The target is an NlpC/P60 domain-containing protein from Bacteroidota.

Target sequence, possibly a single domain: MKHGICLQSIVAIREKPSEKSEMTNQMLFGDLFFVNEILGEWYLINTVDDSYFGWVNSLQLHLFSEEEFRKYTADDRVYSLTDSALSTSFDKTISFRFTLGSRLPFYENESFKIGDKLYNYKGKFIEKKSDIKLIDISKKYLGSPYLWGGRSIFGIDCSGLVQMSFKLKGKFLPRDASMQVKLGKTINFIEEAQEEDLAFFENEEGKITHVGILLDNKRVIHASGEVKIDDIDHNGIFNKSQNKYTHKLRIIKRIE

Starting minibinder: MSFANAKFLYAEVVDDNYRLNLYRLEDGQYLLTVFDRKTGIQDFYIADPDDDEDDPKFEKIDQ

Computed backbone of the complex, before any changes:
């Protein structure tokens, strides 16, 4: 019944209703959610963009009426392309901070709207009909630190990088690499792989544990320690500075 | 019924609008959500794990 929007820059989504529980995902500013269950101050939410169930402290959430929420759902997505921003309402009473890939509701004329207030935003942005390449979006994350469960330029994991790259192009992928691998068509040989193809990597048990985005059939951008570009071949990712293979290639997928 | 710790299994976009999401619940049931991205309406459907996995019977629930 309850619905809302994330108005903080980054909000942890947790496995259990506790501040000490594992962070498994994040919301960014402008992300929409449903509230499915309440346990004290903790809300079990379901995120609109990636349909993710998890626990968030209600003090970090902003709730809308159903009517208001539907207006946000219907509004075309516009996302910020600056690393970080501070936007202040025209009446100077409220400010928001947000990061690369945050949603700017009802964006028009260098401003966005939350409730009945307008906020200045003069930075770069991306919208549905952009010709910005997915790989150029992914490269904006170069040097971002690895963070398990992270989705921001200040901390992101391997499947989060993939998810954010596609999100900013208007396509919503599952949160985890083990589910992302089920999408698209299989590319049988790395020699046939193209820019934007996804490379998935396995552990010694054959389980999918890592994912990256191909720049071409020889190079991959991925989050491992930090977001970086490494060489790839049919064996997997070769890290030149470590002089070894760091990830074993399992399968390549092309998302339509 | 609780959707806590629901395990995401599959998603599909239909007609460039509806997002179908399939989960496995902790009690072993399947949850299917159907989200209309234009209206913001989400419907919830449950299937018992004893059903045929190739043709499970989903029944709508209130949420």
């Amino acid at each position: 019944m309850k619905h809302g929007i994330c108005l903080q820059s980054i909000v942890a989504i947790r496995e259990k209703p506790s501040e000490k529980s594992e962070m498994t995902n994040q919301m960014l500013f402008g992300d929409l959610f449903f509230v499915n269950e309440i346990l004290g101050e903790w809300y079990l939410i379901n995120t609109v963009d990636d349909s993710y169930f998890g626990w968030v402290n209600s003090l970090q959430l902003h709730l809308f009426s159903e009517e208001e929420f539907r207006k946000y759902t219907a509004d075309d997505r516009v996302y910020s392309l600056t690393d970080s921003a501070l936007s202040t309402s025209f009446d100077k009473t409220i400010s928001f901070r947000f990061t690369l890939g945050s949603r700017l509701p009802f964006y028009e004329n260098e401003s966005f709207k939350i409730g009945d207030k307008l906020y200045n935003y003069k930075g770069k942005f991306i919208e549905k009909k952009s010709d910005i390449k997915l790989i150029d979006i992914s490269k904006k994350y170069l040097g971002s630190p690895y963070l398990w469960g992270g989705r921001s330029i200040f901390g992101i994991d391997c499947s989060g990088l993939v998810q954010m790259s596609f999100k900013l192009k208007g396509k919503f992928l599952p949160r985890d690499a083990s589910m992302q691998v089920k999408l698209g068509k299989t590319i049988n040989f790395i020699e046939e792989a193209q820019e934007e193809d996804l490379a998935f990597f396995e552990n010694e048990e054959g389980k999918i544990t890592h994912v990256g985005i191909l720049l071409d059939n020889k190079r991959v951008i991925h989050a491992s320690g930090e977001v970086k570009i490494d060489d790839i071949d049919h064996n997997g990712i070769f890290n030149k500075s470590q002089n070894k293979y760091t990830h074993k290639l399992r399968i390549i997928k092309r998302i339509e | 019924m609780s959707f806590a710790n629901a395990k995401f299994l599959y998603a599909e976009v239909v007609d460039d609008n509806y997002r179908l999401n399939l989960y496995r619940l902790e009690d072993g049931q399947y949850l299917l959500t159907v989200f209309d991205r234009k209206t913001g309406i989400q419907d919830f459907y449950i299937a018992d794990p004893d059903d045929d996995e190739d043709d499970p019977k989903f029944e709508k629930i209130d949420q």

All structures and binding effects here are computed predictions, not measurements.

The first variant changes alanine 11 to methionine in the binder's first strand, and predicted affinity rises sharply. Ala11 only grazes the target's Leu183, whereas Met11 rests against its Pro174. The longer, flexible side chain probably reaches a nonpolar surface that a methyl group cannot cover. This becomes the baseline, the design on which further changes are made.

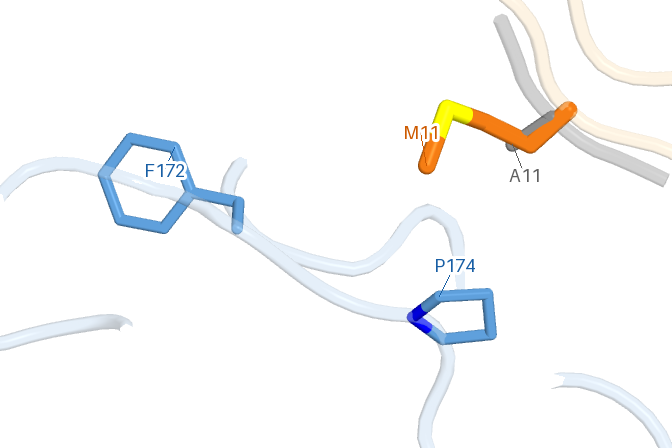
Alanine 11 to methionine, with the old side chain gray, the new one orange, and target residues Phe172 and Pro174 blue. Dashes in these pictures mark polar contacts in a single prediction; the text goes by what most predictions agree on, which may be fewer bonds.

Changing alanine 4 to asparagine, in the binder's N-terminal loop, lowers predicted affinity. Both residues lie against the target's Trp55, and asparagine adds a hydrogen bond to it. That bond may not repay the cost of fitting a larger amide here and stripping away its water. Ala4 stays.

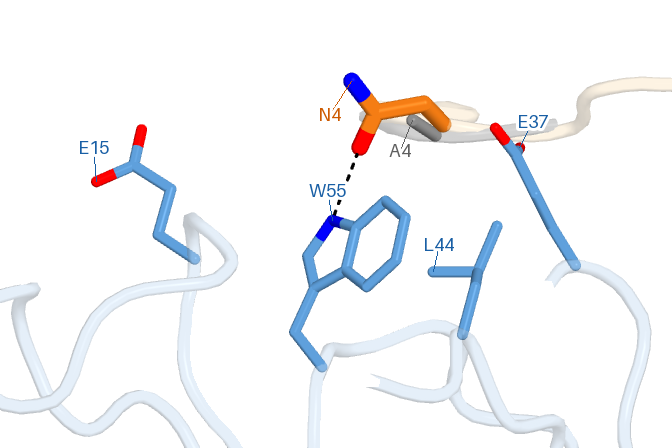
Alanine 4 to asparagine, near target residues Glu15, Glu37, Leu44 and Trp55.

Next door, phenylalanine 3 to methionine makes the design far less likely to bind, by the model. Phe3 sits against the target's Asn36 and Phe53, and its backbone hydrogen bonds to Glu37. The variant cannot be placed reliably, so its contacts are unknown, but a rigid aromatic ring may anchor this loop better than a flexible chain. Phe3 is kept.

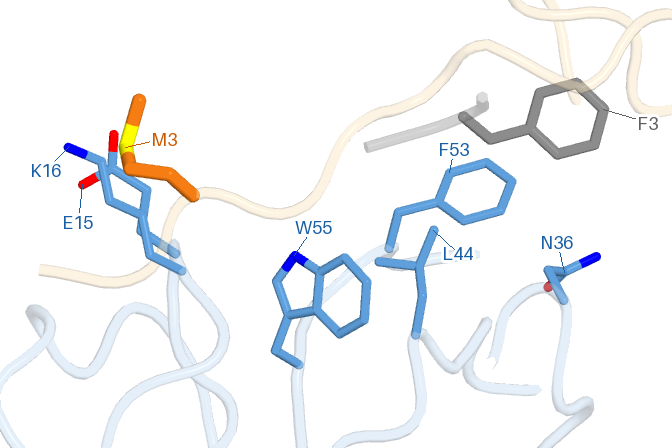
Phenylalanine 3 to methionine, overlaid on the earlier pose, with target residues including Asn36, Phe53 and Trp55.

One variant combines leucine 9 to phenylalanine, tyrosine 23 to leucine, arginine 37 to glutamine and phenylalanine 44 to isoleucine. Predicted affinity falls steeply. In strand 2, Leu23 still meets the target's Phe53 but lacks the hydroxyl that bonded to the backbone of target Ser51. The binder's Arg19 and Asn21 lose their bonds to that serine too. Position 9 gives up a backbone bond to target Lys182 and position 44 its contact with target Met1, while Gln37 makes backbone bonds to target Thr73 and Ala74. The broken Ser51 network is a plausible cause, though no change is isolated, and none is kept.

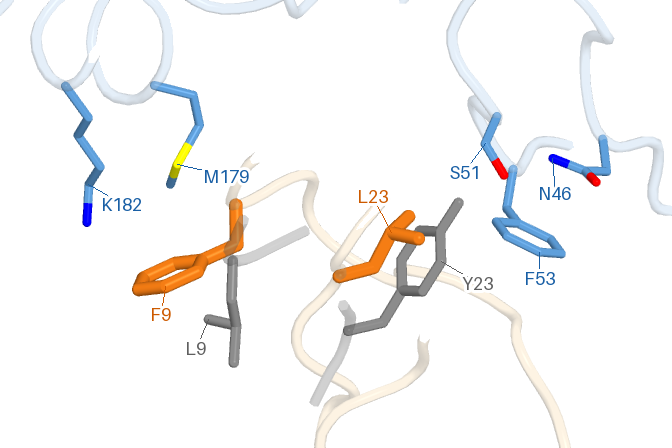
Tyrosine 23 to leucine and leucine 9 to phenylalanine, with target residues Asn46, Ser51, Phe53, Met179 and Lys182.

With threonine 39 to tyrosine, in a binder loop, predicted affinity is about the same. Either residue only brushes the target's Arg70, so the ring apparently finds little to grip. The baseline keeps Thr39.

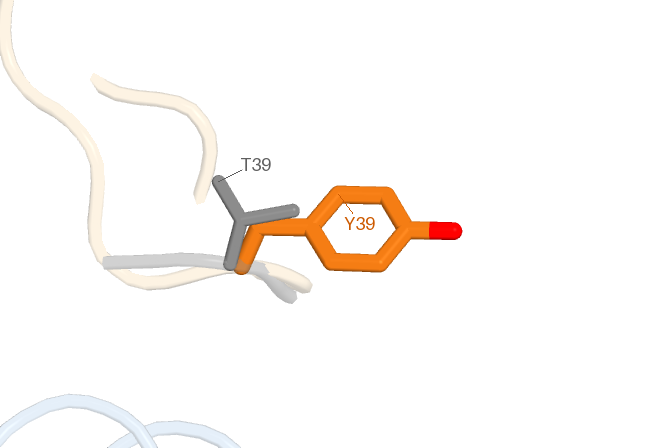
Threonine 39 to tyrosine, with no target residue near enough to draw.

In strand 1, phenylalanine 8 to glutamine raises predicted affinity. Phe8 touches the target's Pro174 and Met179, and Gln8 retains only Met179. However, the binder's Met11 now also reaches target Phe172 and Leu173, while its Arg19 trades a bond to target Ser51 for contact with Asp49. Removing the ring may let the methionine settle more fully onto its hydrophobic patch. Gln8 joins the baseline.

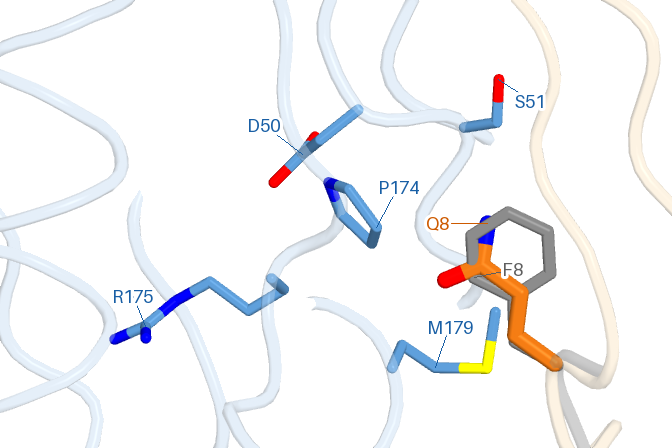
Phenylalanine 8 to glutamine, with target residues including Pro174, Arg175 and Met179.

Predicted affinity is much lower after changing arginine 37 to phenylalanine, in the loop following strand 3. Although close to the target's positively charged Arg77, Arg37 donates hydrogen bonds to the target backbone at Thr73 and Ala74. Phenylalanine keeps only the bond from its own backbone to Thr73 and leans on target Phe34 and Arg70. The binder shifts, and its Thr39 loses a backbone bond to Arg70. The ring seems to pull the loop out of position, so Arg37 stays.

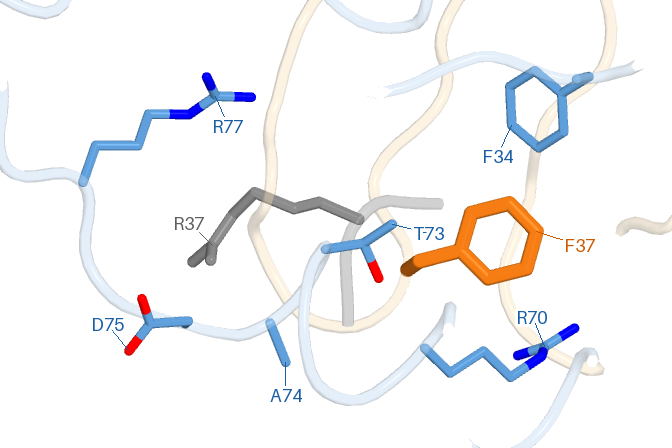
Arginine 37 to phenylalanine, with target residues including Phe34, Arg70, Thr73 and Ala74.

Trimming isoleucine 46 to valine in strand 4 leaves predicted affinity essentially unchanged. Neither residue makes lasting contact with the target, which probably explains why the lost carbon matters so little. The change is not adopted.

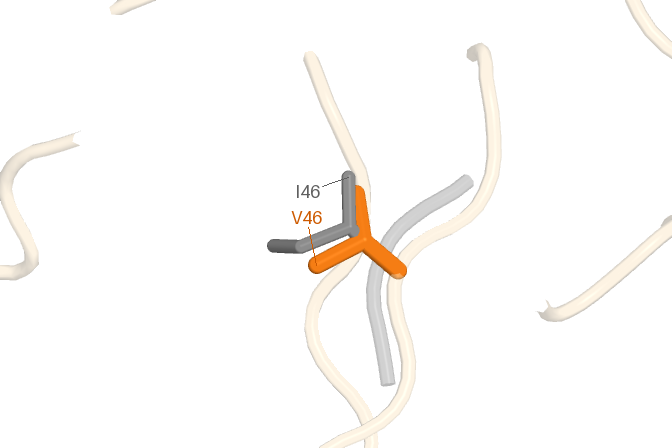
Isoleucine 46 to valine, with no target residue within drawing range.

Changing alanine 4 to phenylalanine makes the design much less likely to bind, by the model. The ring lies against the target's Trp55, as alanine does. Elsewhere, binder Arg37 loses a bond to the backbone of target Thr73, and binder Tyr23 gains one to target Asn46. These contacts hardly explain so large a drop, but together with the asparagine result, it suggests limited room at position 4. The baseline stands.

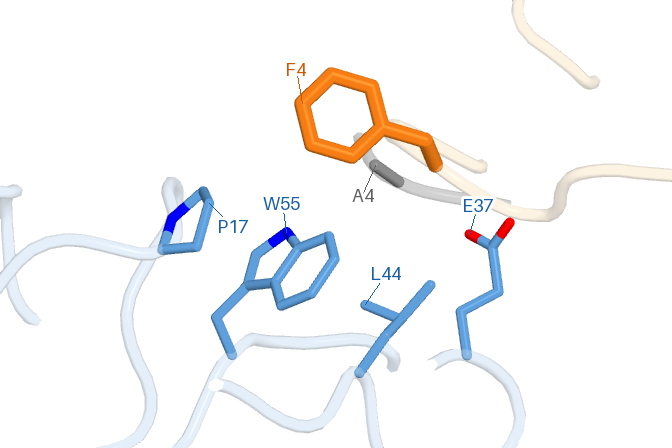
Alanine 4 to phenylalanine, near target residues Pro17, Glu37, Leu44 and Trp55.

Another variant joins methionine 11 to phenylalanine, asparagine 21 to glycine, glutamine 42 to valine and phenylalanine 44 to glutamine. Predicted affinity holds roughly level. Phe11 spans the target's Asp49 to Ser51 as well as Leu173 and Pro174. Gly21 and Val42 forfeit hydrogen bonds to target Ser51 and Asn46, respectively. In return, Gln44 bonds to target Asn36, and binder Gln8 to the target backbone at Asp50 and Ser51. Gains and losses may cancel, and the set is not carried forward.

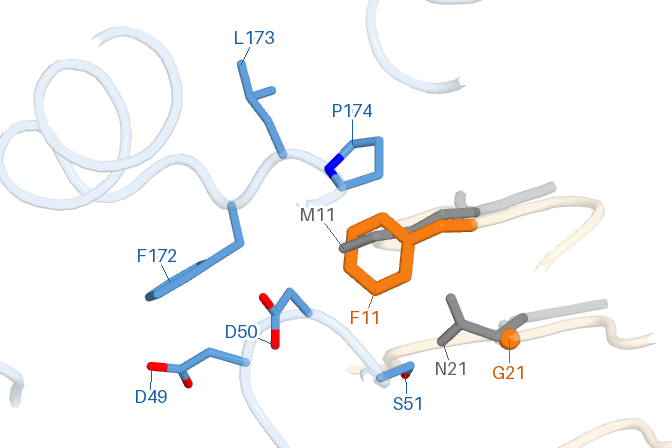
Methionine 11 to phenylalanine and asparagine 21 to glycine, with target residues Asp49 to Ser51 and Phe172 to Pro174.

At the start of strand 4, glycine 40 to threonine sends predicted affinity far lower. Glycine merely skims the target's Phe34, Phe69, Arg70 and Thr73, while threonine presses on the latter three, all helical. Meanwhile, the binder's Phe3, Met11 and Phe35 lose contact with target Asn36, Phe172 and Thr73, respectively. The branched side chain may act as a wedge, or strain a backbone shape suited to glycine. Gly40 remains.

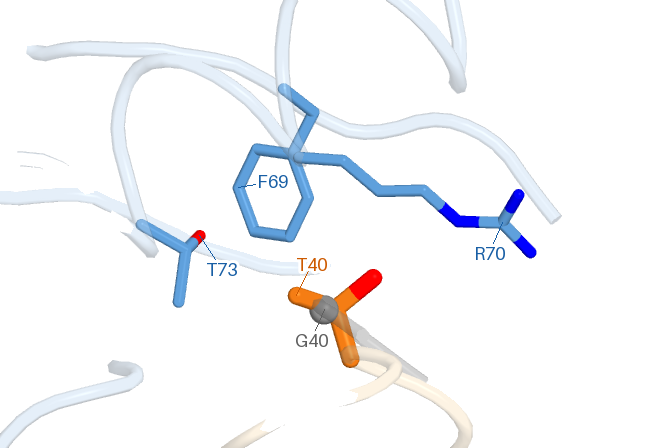
Glycine 40 to threonine, beside target residues Phe69, Arg70 and Thr73.

Near the binder's N-terminus, serine 2 to aspartate lowers predicted affinity. The serine hydrogen bonds to the target's Glu37, whereas aspartate puts a negative charge beside that carboxylate. Swapping a bond for repulsion is the likely cost, and Ser2 is retained.

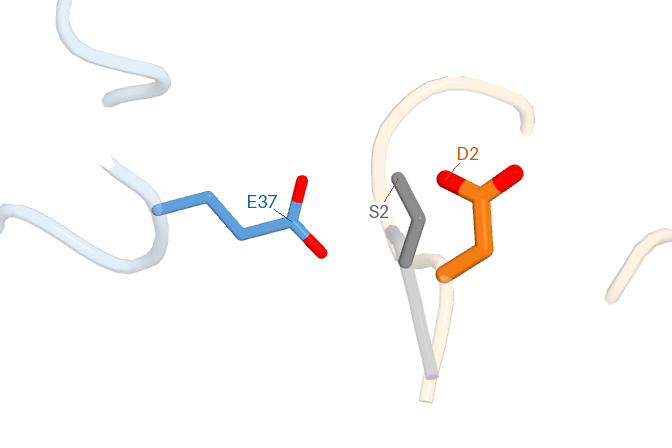
Serine 2 to aspartate, beside target residue Glu37.

The next variant combines alanine 4 to serine, leucine 9 to isoleucine, valine 13 to glutamate and phenylalanine 44 to tyrosine. It is more likely to bind, by the model. Ser4 stays against the target's Trp55 and adds a hydrogen bond with little extra bulk. In strand 4, Tyr44 preserves the contact with target Met1 while also touching and bonding to Asn36. Ile9 keeps the backbone bond to target Lys182, and Glu13, like valine, only grazes target Phe172. Binder Arg37 exchanges its side-chain bonds to the target backbone for contact with Phe172. The new hydroxyls are plausible contributors, but their effects cannot be separated from the rest. All four changes enter the baseline.

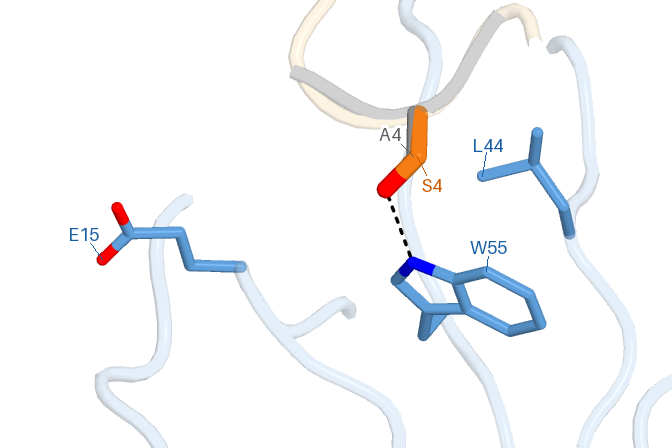
Alanine 4 to serine, near target residues Glu15, Leu44 and Trp55.

On this baseline, arginine 37 to phenylalanine is tried again, and predicted affinity falls sharply. Here Arg37 lies against the target's Phe172 and bonds through its backbone to Thr73. The variant yields no trustworthy placement to compare. Since arginine's side-chain bonds to target Thr73 and Ala74 are already absent, their loss cannot explain both results, and the ring itself may suit this loop poorly. Arg37 is kept.

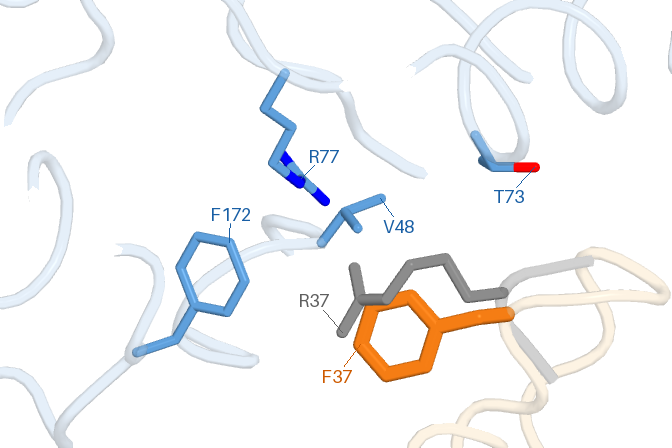
Arginine 37 to phenylalanine, with target residues Val48, Thr73, Arg77 and Phe172.

Combining serine 2 to aspartate, glutamine 8 to tyrosine, isoleucine 9 to leucine and methionine 11 to alanine gives lower predicted affinity. Asp2 again faces the target's Glu37, and Ala11 gives up methionine's close fit against target Phe172, Leu173 and Pro174. Tyr8 and Leu9 preserve the contacts with target Met179 and Lys182, but binder Ser4 loses its bond to Trp55 and binder Asp16 its salt bridge to target Lys128. The earlier single changes point to positions 2 and 11 as likely causes. The baseline is unchanged.

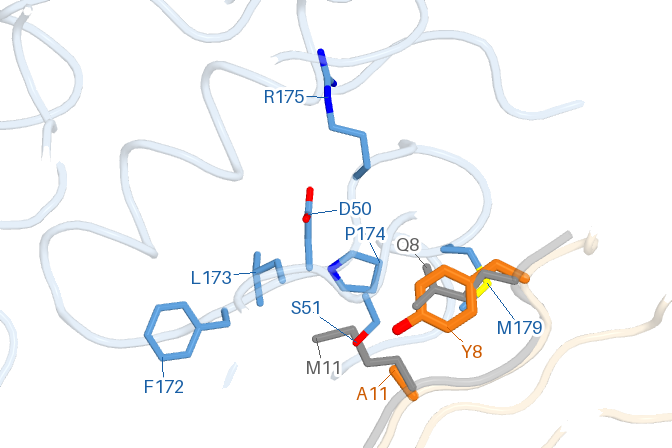
Methionine 11 to alanine and glutamine 8 to tyrosine, with target residues including Phe172, Leu173, Pro174 and Met179.

The best design overall carries Ser4, Gln8, Ile9, Met11, Glu13 and Tyr44. Its predicted affinity is far higher than the starting design's, and its interface is modelled with confidence.

Final sequence: MSFSNAKQIYMEEVDDNYRLNLYRLEDGQYLLTVFDRKTGIQDYYIADPDDDEDDPKFEKIDQ

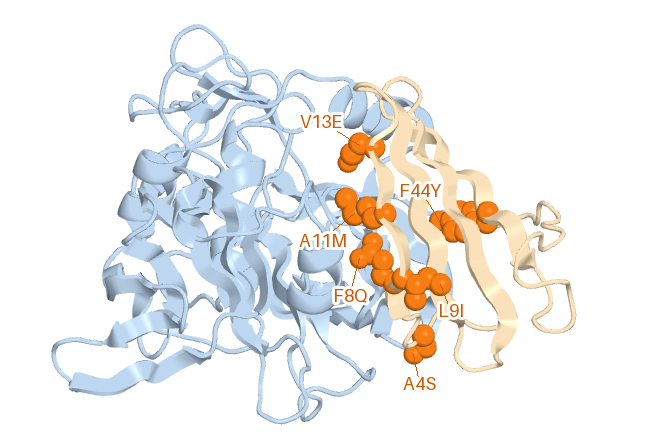
The whole final complex, with the target pale blue, the binder pale orange, and side chains that differ from the start as orange spheres.

For this target, the predictions favor a sizeable hydrophobic side chain at binder position 11 to cover target Phe172 to Pro174, with glutamine preferred over phenylalanine at nearby position 8. They also favor an aromatic ring at position 3, which joins the binder's Ala6, Tyr23 and Leu31 around target Phe53. In the middle, the binder's Arg19, Asn21, Tyr23 and Gln42 supply hydrogen bonds to the target between Asn46 and Ser51, although positions 21 and 42 can be replaced alongside other changes. Serine suits position 2, while Ser4 and Tyr44 are supported only as part of a group.

The predictions argue against a negative charge at binder position 2, bulk at 4, phenylalanine in place of Arg37 and threonine in place of Gly40. Positions 39 and 46 appear indifferent to the changes tried. An added contact is worth judging by what it does to the rest of the modelled interface.